The target is the (2Fe-2S)-binding protein from Halalkalibacter oceani.

Target sequence: MTSGETVQLKLNGQQQTWHGSPTKPLVDYIRKEAGLTGTKIGCKTGECGACTVLLDGKPVVSCILPTAAVQGAHVETIEGIKQHDIFQRLTDSMIVHGGVQCGFCTPGIMMTVTAYVNAPAPFNGNVAQALKNNLCRCTGYRGIIQAVEKIEKEESDREQHV

Starting minibinder sequence: GYKIRAIMELAKRGSEYYLVIRAVVEDKDGNKQYFLVVHNLLKNTAKLYPSDDEEAIKEAYEELKENGLVILEREEIQ

The two are predicted to dock like this:
């Protein structure tokens, strides 16, 4: 989209016009300008996954993306995906399977697993691979994997209509 | 203001999926800055290559393809 203004994007379902520098890192726009602090900042080098958000449904690390890179796209953060049925089901499953982590790593993990359940093919259908670089030192990943696999099976059962 | 365009492509190299984004920002004076973002979806890691030289971005993009990156057919981002 060409504009005489600045970046145009949807953020959690709502159209936004960003009036500041289009080269500002997306995570800084999200946290500082939009006030959505559920997205955490870790390494700032695109390597730890703490800043993961959804870009048109795909997980991306927001710390290294200039805001211009999301022109015309839909960005979703943890604040937005909590309105999704699948988010609540994933949260409940995490609690049951002992996958609940500290508040620092959980938002990025939830973004990644939500993207995985909605579209597993880019991850070769393997949730452990989807989580490979969402770094978490609070607990192991087995509970998280079990929690996601339960929801993945439920979504598969729901998708059996043709 | 600015003129801003971005192109997002899903791609694959070996067993790894990538999101490849090319963006250009033109300021009111006509100065352009280009970006290539290469996001490995399997590893959830990314690299950003900024440049004021469009040809450098084109060469970097073509080198990705020469080194085995295959742009997947036009999948709308969904």
């Amino acid at each position: 989209m060409t504009s005489g203004e600045t970046v145009q994007l949807k953020l959690n379902g709502q159209q936004q016009t960003w009036h500041g520098s289009p080269t500002k890192p997306l995570v800084d726009y999200i946290r500082k300008e939009a006030g959505l602090t559920g997205t955490k900042i870790g390494c700032k080098t695109g390597e730890c996954g703490a800043c993961t958000v959804l870009l048109d449904g795909k997980p991306v690390v927001s710390c290294i993306l200039p805001t211009a890179a999301v022109q015309g796209a839909h960005v979703e953060t943890i604040e937005g995906i909590k309105q999704h049925d699948i988010f609540q089901r994933l949260t409940d499953s995490m609690i049951v399977h002992g996958g609940v982590q500290c508040g620092f790593c959980t938002p990025g993990i939830m973004m990644t697993v939500t993207a995985y359940v909605n579209a597993p093919a880019p991850f070769n259908g393997n949730v452990a691979q989807a989580l490979k670089n969402n770094l978490c030192r609070c607990t192991g990943y087995r509970g998280i994997i079990q929690a996601v696999e339960k929801i993945e099976k439920e979504e598969s059962d729901r998708e059996q209509h043709v | 203001g600015y003129k801003i365009r971005a192109i997002m492509e899903l791609a694959k190299r070996g067993s790894e999926y990538y999101l490849v984004i090319r963006a250009v920002v033109e300021d009111k004076d006509g100065n352009k800055q280009y970006f290539l973002v290469v996001h490995n979806l399997l590893k959830n890691t990314a690299k950003l290559y900024p440049s004021d030289d469009e040809e450098a971005i084109k060469e970097a993009y073509e080198e990705l393809k020469e080194n085995g990156l295959v742009i997947l057919e036009r999948e709308e981002i969904q």

All structures, and all gains, losses and ties in binding, are estimated by computation rather than measured.

## Mutant 1

The binder edits are Leu10→Ile, Ile21→Val and Ile77→Leu. Strand residues Leu10 and Ile77 graze target Lys58, while Ile21 rests against target Ala69. Applied to the starting design, these edits yield a much looser predicted binder. The mutant cannot be placed reliably on the target, so the cause is unresolved, although all three side chains remain hydrophobic.

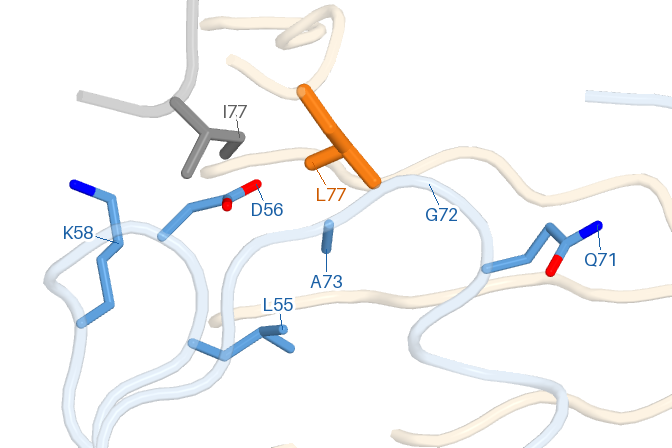
Ile77→Leu, overlaid on the earlier design's pose near target Asp56, Lys58 and Gln71, with the old side chain gray, the new one orange and target residues blue. Dashes in these pictures mark polar contacts in a single prediction; the text goes by what most predictions agree on, which may be fewer bonds.

## Mutant 2

This mutant combines Ile4→Leu, Leu41→Gln, Leu48→Lys and Ile77→Val. Binder Ile4, in the first strand, lies against target Thr6, Val7, Pro22, Ala68 and Gln71, and the other three make only glancing contacts. Carrying these edits, the binder is predicted to bind worse than the current lead, still the starting design. Its pose is uncertain. Reshaping residue 4 or replacing two leucines with polar residues could weaken hydrophobic packing.

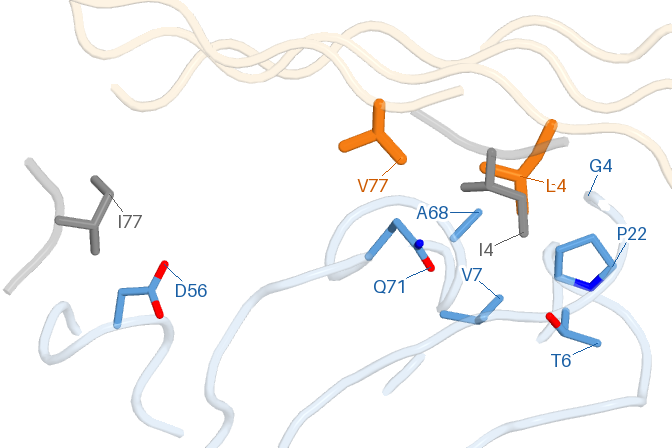
Ile4→Leu and Ile77→Val, with target Val7, Pro22, Asp56, Ala68 and Gln71.

## Mutant 3

Ile4→Arg comes with Leu19→Lys, Leu42→Ile and Lys43→Glu. Binder Leu19 skims target Leu55, Lys58 and Val60. In a binder loop, Leu42 contacts target Phe123, and the Lys43 backbone hydrogen-bonds to target Asn133. If we introduce these edits, we see far looser predicted binding. No dependable complex emerges, but charges at positions 4 and 19 plausibly suit their largely nonpolar surroundings poorly.

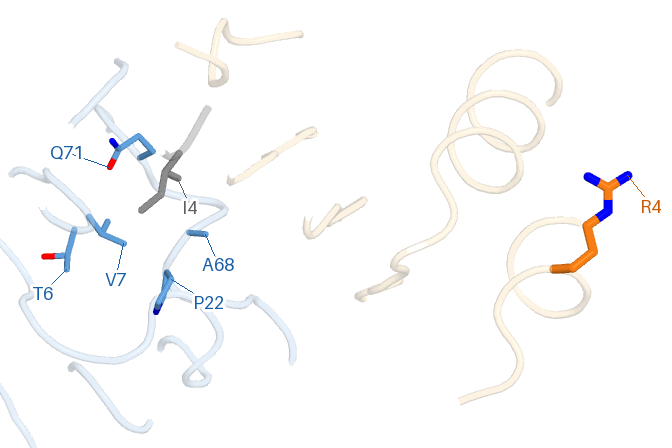
Ile4→Arg, overlaid on the earlier design's pose beside target Thr6, Val7, Pro22 and Ala68.

## Mutant 4

Leu41→Phe alters a binder loop residue that lightly touches target Lys58, Pro59, Pro122 and Phe123. Computationally, the mutant binds unfavorably compared with the current lead. Its placement is unreliable, though a rigid aromatic ring may fit less well than leucine among these residues.

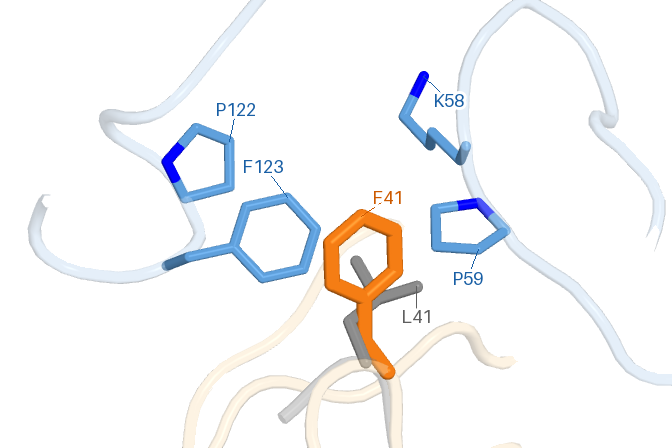
Leu41→Phe, with target Lys58, Pro59, Pro122 and Phe123.

## Mutant 5

The edits are Arg5→Gln, Val25→Glu and Asn44→Ser. Binder Arg5 brushes target Thr2, Val25 sits against target Pro22, and Asn44 hydrogen-bonds to target Thr52. If these edits are introduced, the predicted verdict is severe impairment, with no clear binding geometry. Serine may be too short to reach target Thr52, and glutamate brings charge to a nonpolar contact, but their effects cannot be separated.

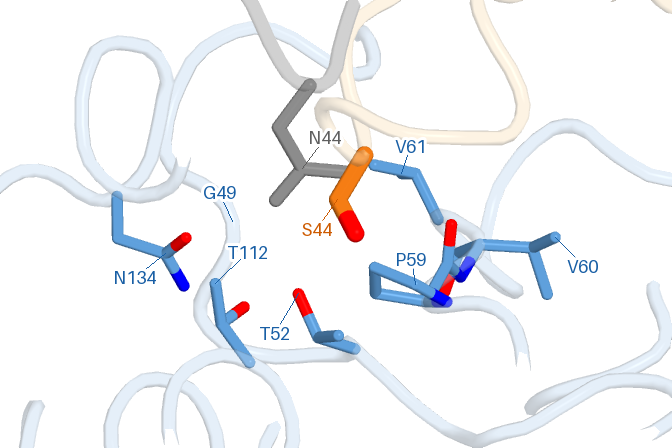
Asn44→Ser, with target Thr52, Val61, Thr112 and Asn134.

## Mutant 6

Ala46→Glu falls in the binder's fourth strand, where the alanine contacts target Ile64 and shares a backbone hydrogen bond with target Gly46. By the model's reckoning, this mutant is a much weaker binder than the current lead. Its position on the target is unresolved. Where the two backbones approach so closely, there is probably little room for a long, charged side chain.

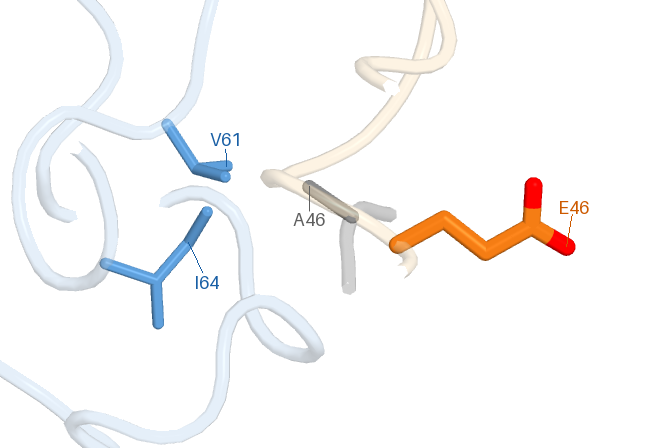
Ala46→Glu, overlaid on the earlier design's pose next to target Val61 and Ile64.

## Mutant 7

His39→Gln, Ala46→Gly and Glu75→Arg change three binder strands. His39 contacts target Val60 and hydrogen-bonds to the backbone of target Val61, Ala46 meets target Gly46 and Ile64, and Glu75 has no lasting contact. Together, the edits yield a tighter predicted binder, which becomes the current lead.

Binder Gln39 hydrogen-bonds to the backbones of target Pro59 and Val61 while nestling against Val60 and Val61. Binder Gly46 keeps its backbone bond but gives up target Ile64, and Arg75 forms a salt bridge with target Asp56. Elsewhere, binder Leu10 and Leu19 gain packing, while Ile21, Lys43 and Asn44 lose contacts. The flexible amide and the complementary charge are likely contributors, although no edit is tested alone.

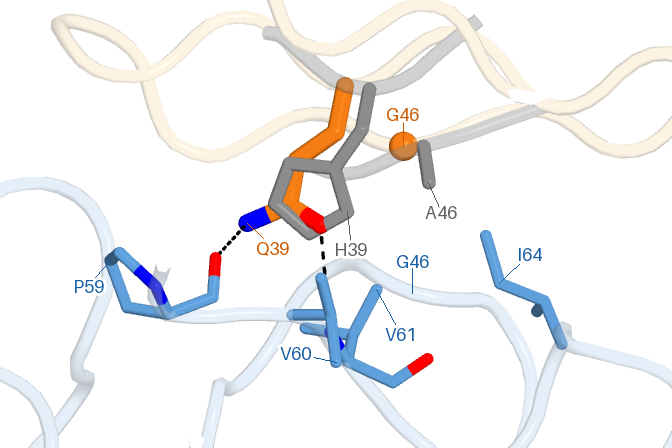
His39→Gln and Ala46→Gly, with target Gly46, Pro59, Val60, Val61 and Ile64.

## Mutant 8

Ala6→Val enlarges a residue in the binder's first strand that faces Ala69 in a target helix. Carrying this edit, the binder is expected to bind worse than the current lead. Val6 keeps the contact, and binder Leu48 gains one with target Pro66. However, binder Ile4, Leu10 and Leu19 lose target Pro22, Pro122 and Lys58, respectively, suggesting that the added bulk shifts the binder's sheet.

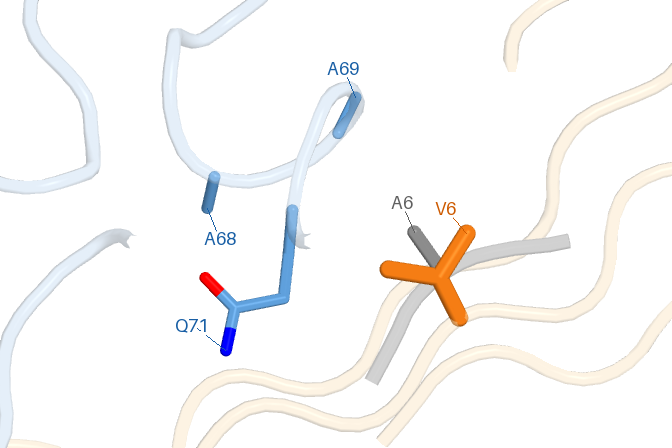
Ala6→Val, with target Ala68, Ala69 and Gln71.

## Mutant 9

Leu41→Met replaces a binder residue that now lies against target Pro59 and hydrogen-bonds through its backbone to target Asn133. If we introduce this edit, we see looser predicted binding. Met41 retains both interactions and also reaches target Pro122 and Phe123, so the contacts do not explain the decline.

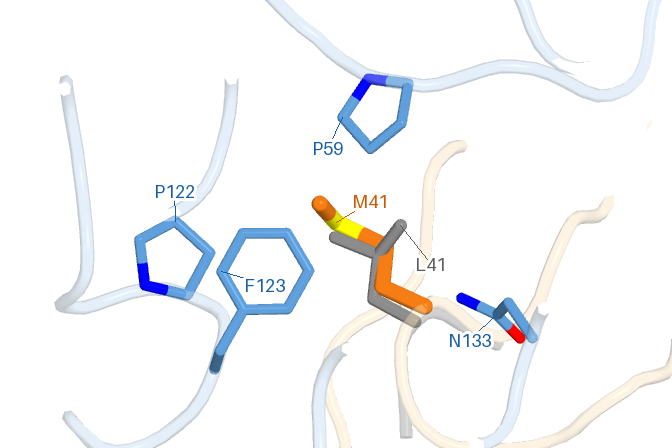
Leu41→Met, with target Pro59, Pro122, Phe123 and Asn133.

## Mutant 10

This mutant carries Gln39→Phe, Leu41→Asn, Thr45→Tyr and Arg75→Tyr. Binder Gln39 bonds to the target backbone, Leu41 contacts target Pro59, Thr45 grazes target Gly46, and Arg75 pairs with target Asp56. Computationally, the mutant binds very unfavorably compared with the current lead and has no trustworthy pose. Phenylalanine cannot make glutamine's side-chain hydrogen bonds, and tyrosine cannot form the salt bridge, so both may contribute.

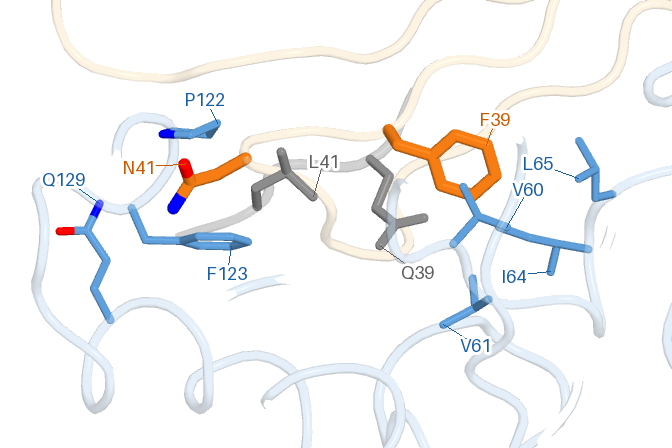
Gln39→Phe and Leu41→Asn, with target Val60, Val61, Pro122 and Phe123.

## Mutant 11

Asp52→Lys reverses the charge of a binder loop residue that has no persistent contact with the target. If this edit is introduced, the predicted verdict is improvement, and the mutant becomes the current lead. Lys52 also stays clear of the target. Contacts therefore offer no explanation, though longer-range electrostatics or an effect on the binder's fold is possible.

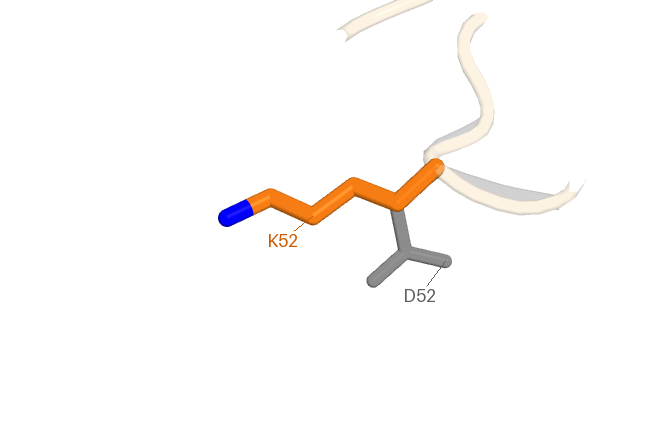
Asp52→Lys, with no target residue near enough to be drawn.

## Mutant 12

The edits are Arg5→Glu, Ala23→Gly, Leu42→Met and Lys47→Met. Binder Arg5 has no stable partner, Ala23 contacts target Ala69, Leu42 lies against target Phe123 and Gln129, and Lys47 brushes target Ile64. By the model's reckoning, this mutant is a far weaker binder than the current lead. The complex is poorly defined. Among several possible causes, glycine at 23 removes a packing group and may destabilize its strand.

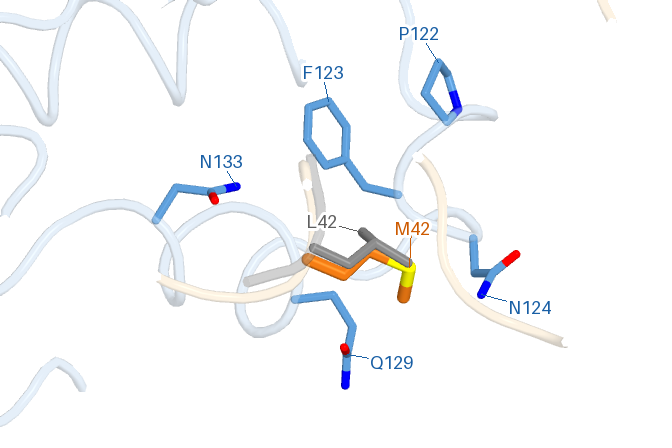
Leu42→Met, with target Pro122, Phe123, Gln129 and Asn133.

## Mutant 13

Lys3→Arg joins Ala23→Val, Leu42→Asn and Thr45→Arg. Binder Lys3 has no regular contact, Ala23 meets target Ala69, Leu42 meets target Phe123 and Gln129, and Thr45 skims target Gly46. Applied to the current lead, these edits yield a tighter predicted binder, and all are carried forward.

Binder Val23 spans target Ala68 and Ala69. Asn42 trades leucine's packing for hydrogen bonds from its backbone to target Tyr116 and the backbone of target Ala130. Arg45 forms a salt bridge with target Glu47 and leans on Asn133, while Arg3 remains unengaged. Binder Val25, Leu41 and Lys43 gain contacts as Ile4, Ala6 and Leu10 lose some. Fuller coverage of the target alanines and the new polar interactions may share the credit.

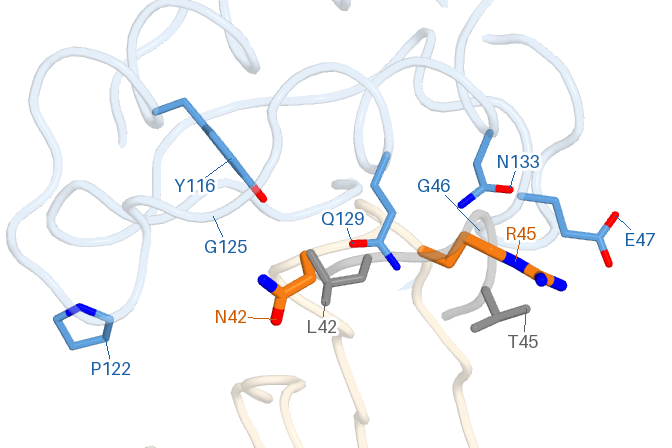
Leu42→Asn and Thr45→Arg, with target Glu47, Tyr116, Gln129 and Asn133.

## Mutant 14

Leu41→Met is now tested where binder Leu41 contacts target Lys58, Pro59 and Phe123. Carrying this edit, the binder is predicted to bind worse than the current lead. Met41 exchanges target Lys58 for Pro122 and gains a backbone hydrogen bond to target Asn133. Binder Leu10, Ser15 and Val37 add contacts, while Ile21 and Lys43 lose packing. The contacts give no clear cause, but the results with methionine and phenylalanine suggest that leucine's compact, branched shape fits better.

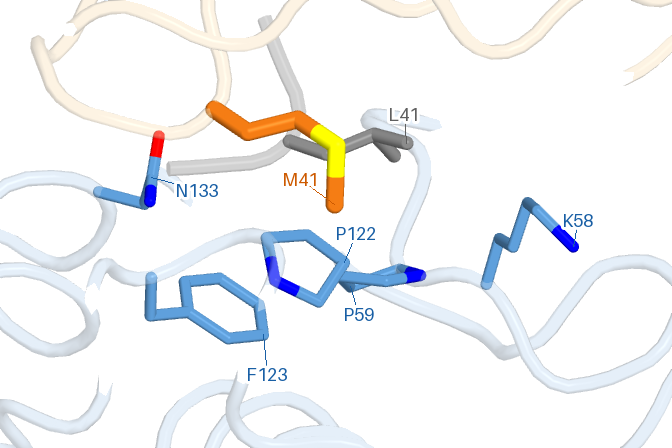
Leu41→Met, with target Lys58, Pro59, Pro122, Phe123 and Asn133.

## Mutant 15

Tyr17→Met changes a residue in the binder's second strand that rests on target Pro122. If we introduce this edit, predicted binding holds about steady, and the current lead is retained. Met17 contacts target Pro122 and Phe123, and binder Leu10 picks up target Lys58. Nonpolar contact here apparently does not require an aromatic ring.

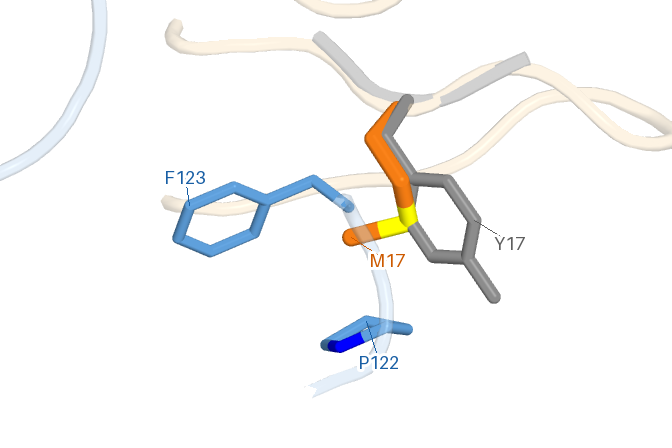
Tyr17→Met, with target Pro122 and Phe123.

## Mutant 16

The edits are Ile4→Val, Phe35→Leu, Asn44→Gln and Lys47→Met. Binder Ile4 contacts target Pro22 and Ala68, Phe35 covers target Thr23 and Pro66, Asn44 hydrogen-bonds to target Thr52 and Thr112, and Lys47 grazes target Ile64. Computationally, the mutant binds far less favorably than the current lead and cannot be positioned with confidence. Smaller side chains at 4 and 35 may leave gaps, and the longer glutamine may misplace the amide at 44.

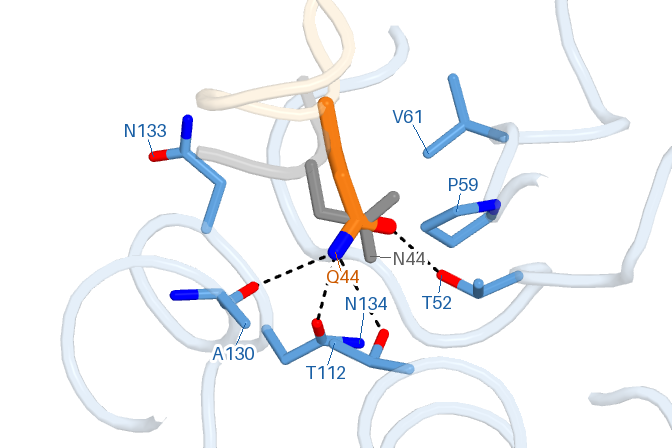
Asn44→Gln, with target Thr52, Thr112, Asn133 and Asn134.

## The final design

Mutant 13 is the best design overall, with a confidently modelled interface and far better predicted binding than the start. It carries Lys3→Arg, Ala23→Val, His39→Gln, Leu42→Asn, Thr45→Arg, Ala46→Gly, Asp52→Lys and Glu75→Arg.

Final sequence: GYRIRAIMELAKRGSEYYLVIRVVVEDKDGNKQYFLVVQNLNKNRGKLYPSKDEEAIKEAYEELKENGLVILERREIQ

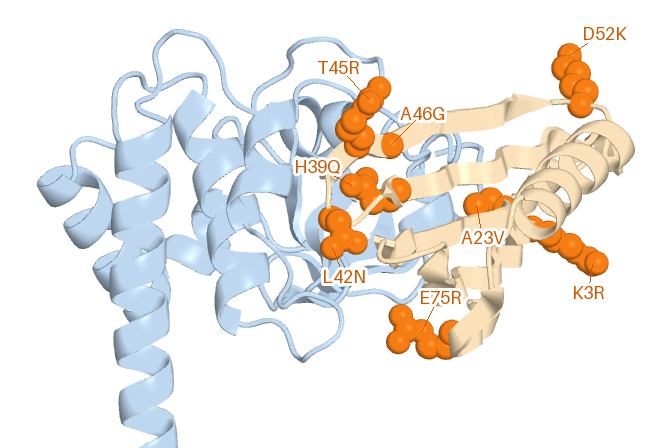
The whole final complex, with the target pale blue, the binder pale orange and side chains that differ from the start as orange spheres.

## What the predictions favor

The predictions favor a hydrophobic sheet face, with binder Ile4, Ile21, Val23, Val25 and Phe35 covering target Pro22, Thr23, Pro66, Ala68 and Ala69. Binder position 41 prefers leucine against target Lys58, Pro59 and Phe123, whereas position 17 accepts tyrosine or methionine.

Polar contacts complete the modelled interface. Binder Gln39 bonds to the backbone of target Val61, Asn44 to target Thr52 and Thr112, and the backbone at 42 and 43 to target Tyr116, Ala130 and Asn133. Arginines at binder positions 45 and 75 complement target Glu47 and Asp56, and a minimal residue at 46 suits backbone pairing with target Gly46. Most of these preferences rest on combined edits. Lysine at binder position 52 is favored on its own, despite making no steady contact.

The clearest things to avoid in the binder, each predicted to weaken binding in isolation, are glutamate at 46, valine at 6, and methionine or phenylalanine at 41. Less certainly, the predictions also disfavor adding charge to the hydrophobic face or changing the length of the side chain at 44.